The target was the TrpR like protein, YerC/YecD, from Candidatus Gottesmanbacteria: MTPVSRRPLQWQIKNDLINEFWFALGKLNRKEIELFLKDILSPTEIMILSKRIEILKKLRKKSDYSDIRDSIKVTDSTIAKMSEKLQKANEVFMQILDYLIRDENRRWEEFKESRKPHGHGKFVGGYRY

The starting design was a 63-residue minibinder: QTLRELEREAARVFRRLIRRGDEDKLAGFIAAQFLAFFSFFDDEDDDEARRRFLRRLLRRFGQ

Backbone model:
């Protein structure tokens, strides 16, 4: 009962659509990716994807379900589904999540430094102090 | 070309993109990974689709 499920037209159409996303993303630079995705996804769809990515990051950081539910405003069912997908994630996907978490931590630390009266760190942005 | 081998090669490409600081290719690589991760709504395994995705990914970003 578990051969590759081949519904003739619907499966082929789904594969073709997914392939078009990969093809388009491979042709675009960073700015073009943002513009492309904003053109083909509704604001609601972008929010859904953003929430899902945030759930995965919090699960990777081992946050409690109650914290995830309250901070992102999603159901326990959604969180459980994302947890199951994360358990099946491959090595490169896990490395990407870790990279994004490190990048978030770095940006948060830079934000905190910019609010301190004196920072020995970078004076990025060229502000007169 | 096993799925595991393709996944390991993809991880090497990701680390190379980080090392080079290639923000445009990193953005595309990451976006493709998330879109692929979420686009398979069927919970059944489909190793052929995963291998196809990784081969395309490597062709686009593995240079």
């Amino acid at each position: 009962m578990t051969p590759v499920s081949r519904r003739p037209l619907q499966w082929q159409i789904k594969n073709d659509l997914i392939n078009e996303f990969w093809f388009a993303l491979g042709k675009l630079n960073r700015k073009e990716i943002e513009l492309f995705l904003k053109d083909i996804l509704s604001p609601t769809e972008i929010m859904i994807l953003s929430k899902r990515i945030e759930i995965l990051k919090k699960l990777r950081k081992k946050s409690d379900y109650s914290d995830i539910r309250d901070s992102i405003k999603v159901t326990d069912s959604t969180i459980a589904k994302m947890s199951e997908k994360l358990q099946k994630a491959n090595e490169v996907f896990m490395q990407i999540l870790d990279y994004l978490i490190r990048d978030e931590n770095r940006r948060w630390e830079e934000f905190k430094e910019s609010r301190k009266p004196h920072g020995h760190g970078k004076f990025v942005g060229g502000y007169r102090y | 070309q096993t799925l595991r081998e393709l996944e390991r090669e993809a991880a090497r490409v990701f680390r190379r993109l980080i090392r080079r600081g290639d923000e445009d290719k990193l953005a595309g690589f990451i976006a493709a990974q998330f879109l692929a991760f979420f686009s398979f709504f069927d919970d059944e395994d489909d190793d052929e689709a995963r291998r196809r995705f990784l081969r395309r990914l490597l062709r686009r970003f593995g240079q």

The site was mostly helical. Binder helix 1 lay along target residues N90 to Y99. Helix 2 reached from target N29 and R30 across a hydrophobic surface that included L49, I53, L56, F93 and I96, and helix 3 met target N19, W22, F23 and G26. All structures and binding effects described here were computed predictions, not laboratory measurements. Each variant was built on the current lead, the best design up to that point.

The first variant combined A31K and R52Q. Binder A31 had no stable target contact, and R52 only grazed target N15. The result was a predicted loss. The binder could not be placed with confidence, so no contacts were available to explain it.

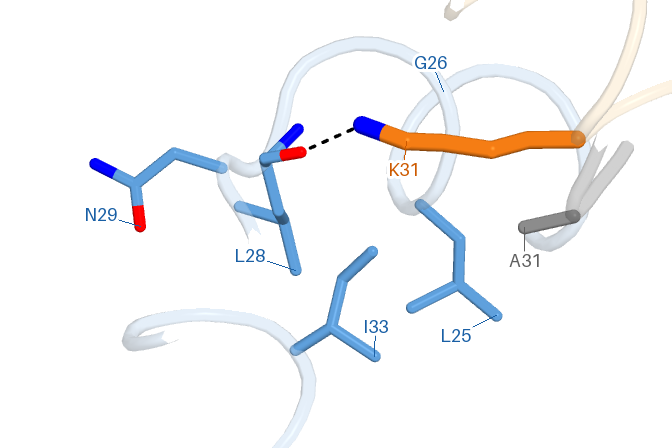
A31K near target L25, G26 and I33, with the old side chain gray, the new one orange and target residues blue. In every panel, a dashed line is a polar contact in that particular model; the text counts only contacts that most of the models share.

A11H and A27G replaced two binder alanines, one against target E91 and V92 and the other against target R30. The modelled interface deteriorated. No reliable binding arrangement emerged, and the effects of adding an imidazole ring and putting a flexible glycine into a helix could not be separated.

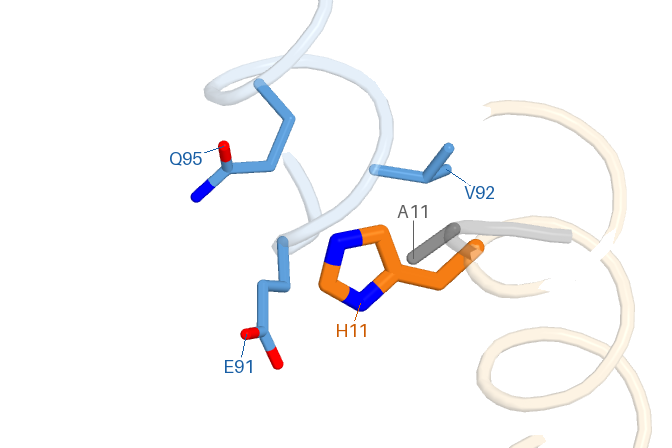
A11H beside target E91, V92 and Q95.

A10M lengthened a binder side chain touching target V92, while F37V removed a ring lying against target L56, K85, A89 and F93. This pair gave a predicted loss, with the binder's position uncertain. A short, branched valine may have been unable to cover the surface that phenylalanine spanned.

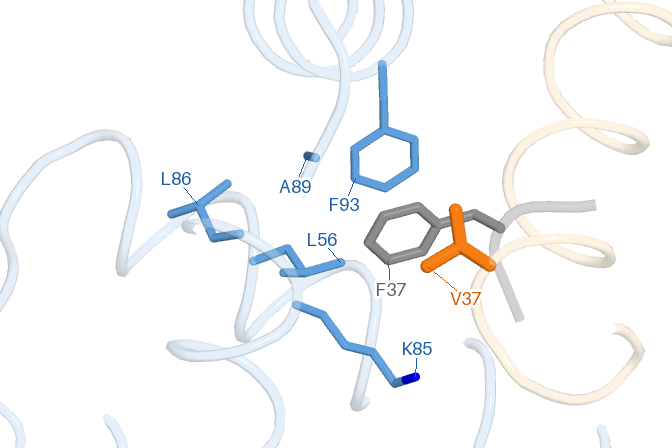
F37V among target L56, K85, A89 and F93.

F14Y was tried with F38L. Binder F14 rested on target V92, Q95, I96 and Y99, and binder F38 on target L49, R52, I53 and L56. The modelled interface deteriorated, leaving no dependable pose. Either the added hydroxyl or the missing ring could have disturbed hydrophobic packing.

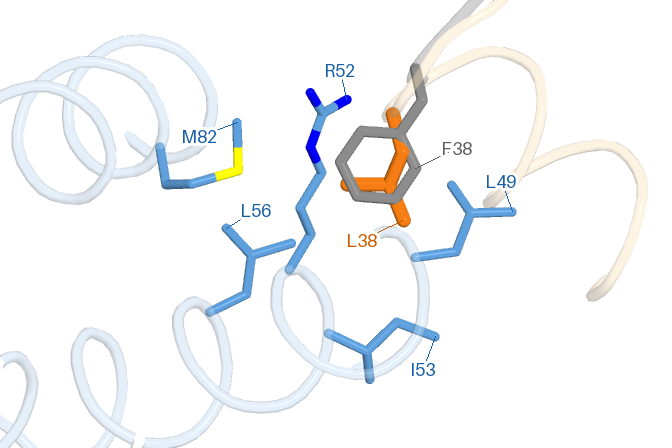
F38L facing target L49, R52, I53 and L56.

F38L was then paired with F53M, which replaced the helix 3 ring in contact with target W22. A predicted loss followed, again without a trustworthy placement. Both swaps preserved hydrophobicity, suggesting that ring shape mattered at one or both positions. The starting design remained the current lead.

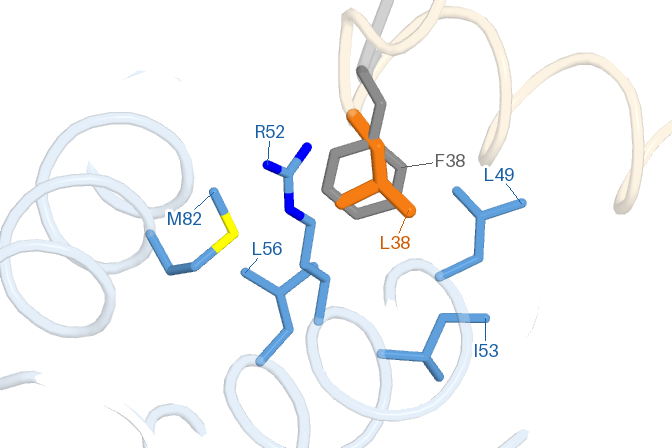
F38L with target L49, R52, I53, L56 and M82.

L26A trimmed a binder leucine that touched target Y99, and R56Q replaced an arginine that lay against and hydrogen-bonded to target N19. The modelled interface improved, and this variant became the current lead. Neither new residue held a stable target contact, while binder F14 left target V92 and binder F34 left target L97. The contacts therefore did not explain the gain, and neither swap could be credited alone.

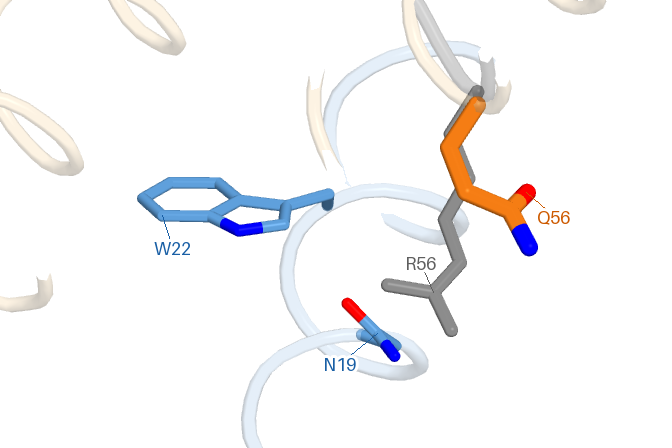
R56Q near target N19 and W22.

Q33N shortened a helix 2 side chain resting on target I96 by one methylene group. This gave a predicted gain and was carried forward with L26A and R56Q. Binder N33 still touched target I96. The shorter amide may have fitted the space more comfortably, although the unchanged contacts offered no direct evidence.

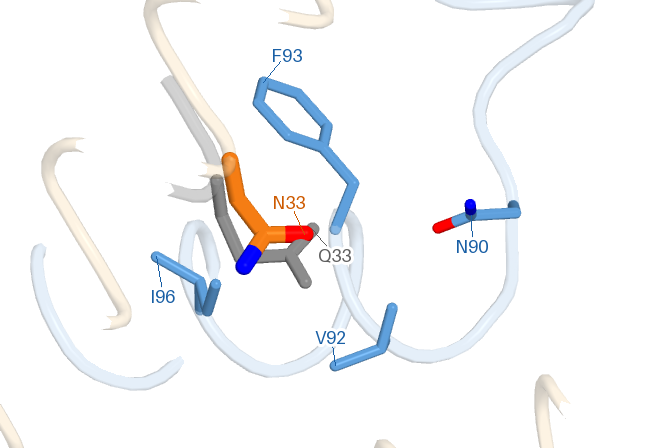
Q33N beside target N90, V92, F93 and I96.

R15F and L54F introduced two phenylalanines. Binder R15 had hydrogen-bonded to target Q95, whereas L54 had no consistent partner on the target. Predicted binding was essentially unchanged, and the current lead was kept. Binder F15 made no lasting contact, but F54 reached target V92. Elsewhere, binder F40 met target W22, binder D42 formed a salt bridge with target K85, and binder F38 lost target I53. These changes may have roughly cancelled.

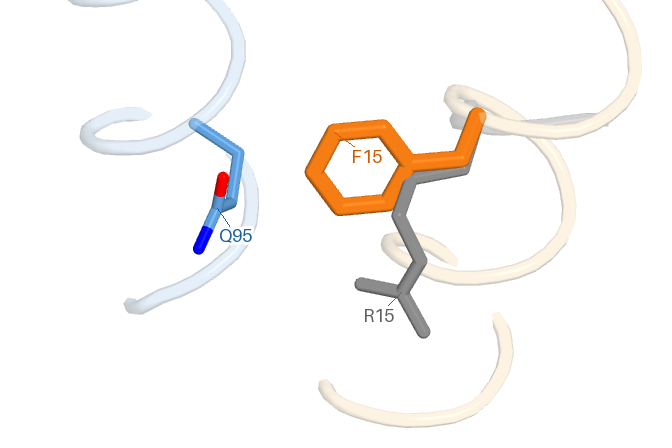
R15F next to target Q95.

N33F put an aromatic ring in place of the small binder amide on target I96. The modelled interface deteriorated. The ring touched target V92, F93 and I96, and helix 1 gained polar contacts. However, binder F37 lost target L56 and A89, and binder F38 exchanged target I53 for K85. Bulk at position 33 probably won local contact at the expense of the rings farther along the helix.

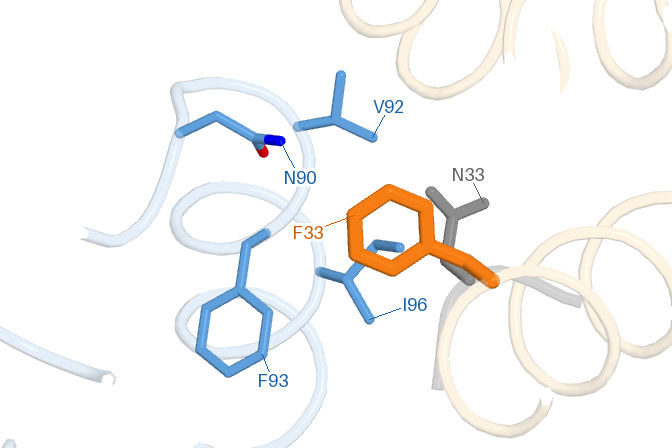
N33F with target N90, V92, F93 and I96.

I18R and F53V altered binder residues lying against target Y99 and W22, respectively. The predicted loss was large. Both contacts persisted, and binder E44 gained a salt bridge with target K85, but the new arginine sat close to target R102. Repulsion between these positive charges, poorer coverage of the tryptophan by valine, or both may have been responsible.

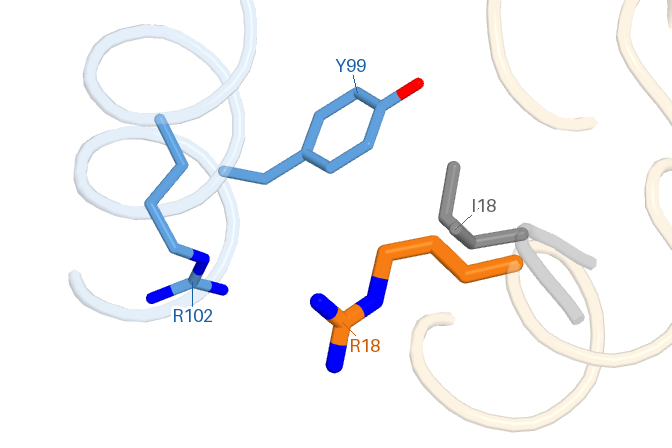
I18R near target Y99 and R102.

N33A removed the amide next to target I96, and S39D placed a negative charge at a binder position with no regular target contact. The modelled interface deteriorated sharply. Binder A33 only brushed target F93 and I96, and binder D39 found no partner. Alanine may have been too small where phenylalanine had been too large, though aspartate, a poor helix former, could also have contributed.

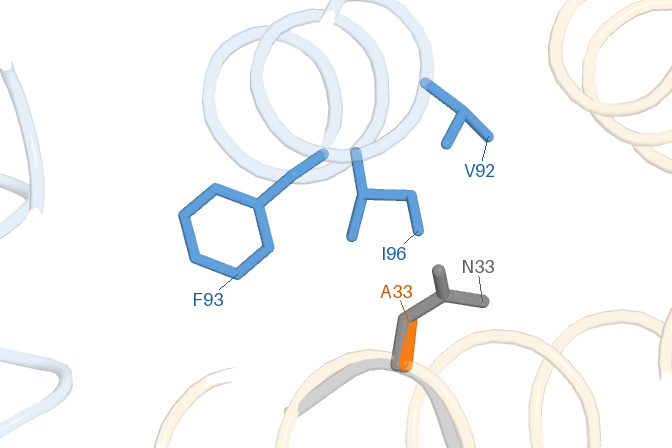
N33A facing target V92, F93 and I96.

F37L and F38Y changed adjacent binder rings, the first touching target L56, K85, A89 and F93 and the second target L49, R52, I53 and L56. Together they produced a large predicted loss. The leucine retained only target F93, and the tyrosine only target L49 and R52. A new salt bridge from binder R15 to target E91 apparently could not make up for the lost hydrophobic packing.

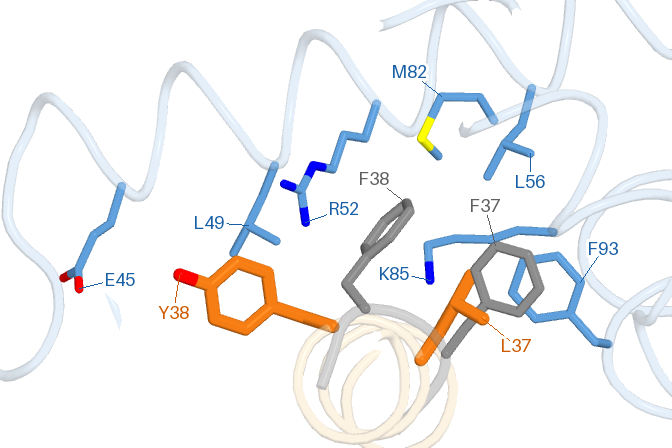
F38Y and F37L among target L49, R52, L56, K85 and F93.

F34W enlarged a binder ring seated on target I53, F93, I96 and L100. It came with Q56W, replacing a glutamine that in the current lead hydrogen-bonded to target N19 and touched W22. The outcome was a predicted loss. Binder W34 added target L56 and L97, while binder W56 lay on target W22 and G26 without the hydrogen bond. Binder R60 shifted from target F23 to the backbone of G26. The broader contacts did not account for the result, though either indole may have crowded its surroundings.

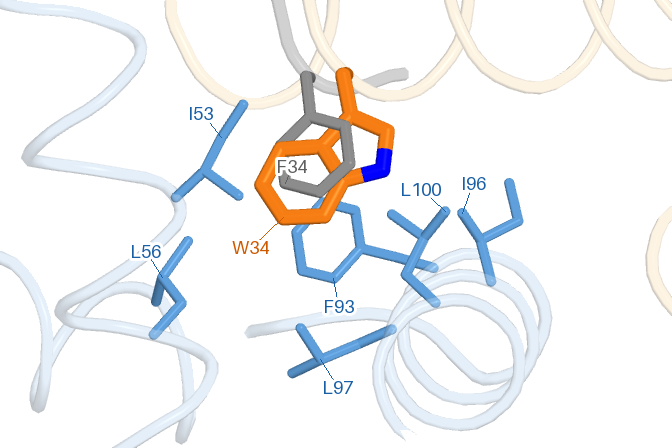
F34W against target I53, L56, F93, I96, L97 and L100.

In helix 1, E7R reversed a charge beside target N90, and A11L enlarged the alanine on target E91 and V92. The modelled interface deteriorated. The arginine spread across target N90, E91 and V92, and the leucine additionally reached target Q95, but binder F14 and R15 both lost their hold on that glutamine. The new contacts may have been poor substitutes for those displaced.

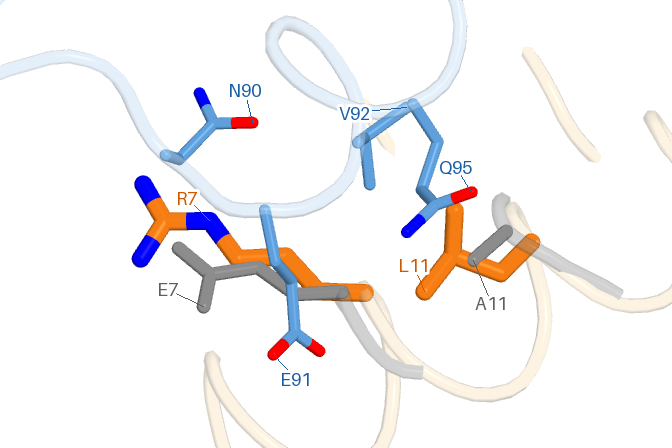
A11L and E7R along target N90, E91, V92 and Q95.

F14Y was combined with F37M. Binder F14 now lay on target Q95, I96 and Y99, and binder F37 still met target L56, K85, A89 and F93. A large predicted loss resulted, and no credible pose was found. Flexible methionine may have been a poor replacement for a flat ring, although the tyrosine's share was unknown.

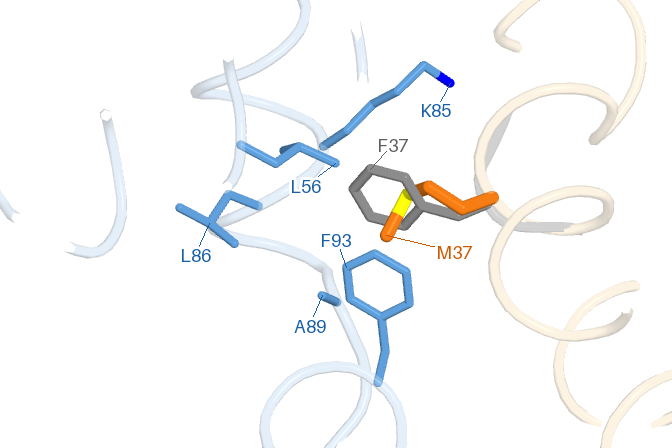
F37M among target L56, K85, A89 and F93.

A11R and S39I replaced the binder alanine on target E91 and V92 and a serine without a lasting target contact. The modelled interface improved, and both swaps entered the current lead. Binder R11 kept the alanine's contacts, formed a salt bridge with target E91 and reached target Q95, to which its backbone hydrogen-bonded as binder R15 let go. Binder I39 merely grazed target L49. Elsewhere, binder K25 hydrogen-bonded to the backbone of target G26, and binder F40 settled on target F21 and W22. Arginine plausibly matched the nearby glutamate better than histidine or leucine had, but none of these swaps was tested alone.

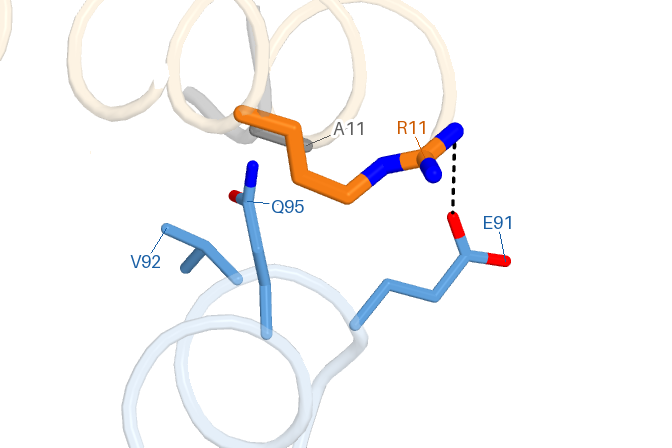
A11R beside target E91, V92 and Q95.

G28A added a methyl group where the binder skimmed target L25 and I33, and F40Y added a hydroxyl to the ring on target F21 and W22. The predicted loss was large. Binder A28 made only glancing contacts, and Y40 moved to target I18. Binder K25 lost its hydrogen bond to target G26, and binder F34 lost target I96. Either addition may have nudged helix 2 out of position.

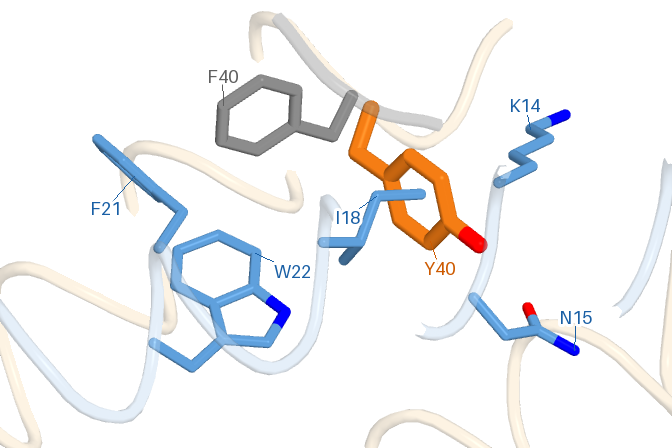
F40Y near target I18, F21 and W22.

The best design overall carried A11R, L26A, Q33N, S39I and R56Q, and showed a large predicted gain over the start, with a confidently modelled interface. Its sequence was: QTLRELEREARRVFRRLIRRGDEDKAAGFIAANFLAFFIFFDDEDDDEARRRFLRQLLRRFGQ

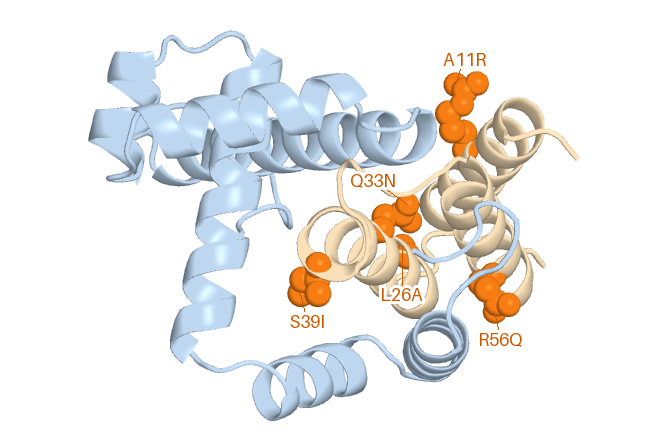
The whole final complex, with the target pale blue, the binder pale orange and side chains that differ from the start as orange spheres.

The predictions favored an interface built around the phenylalanines of binder helix 2. F34, F37 and F38 covered the target's hydrophobic surface around I53, L56, F93 and I96, while binder F40 and, from helix 3, F53 lay against target W22. On helix 1, hydrophobic F14 and I18 covered target Y99. Every variant that altered one of these binder residues gave a predicted loss, although each contained two swaps.

Around that core, the clearest preference was for asparagine at binder position 33, over both glutamine and phenylalanine. The models also favored arginine at 11, facing target E91, together with isoleucine at 39, and alanine at 26 together with glutamine at 56. They argued against shrinking, enlarging or hydroxylating the interface phenylalanines and, less directly, against a positive charge near target R102, aspartate at binder 39 or a side chain at binder G28. Extra contacts and salt bridges did not bring a predicted gain when binder F37 or F38 lost its seating.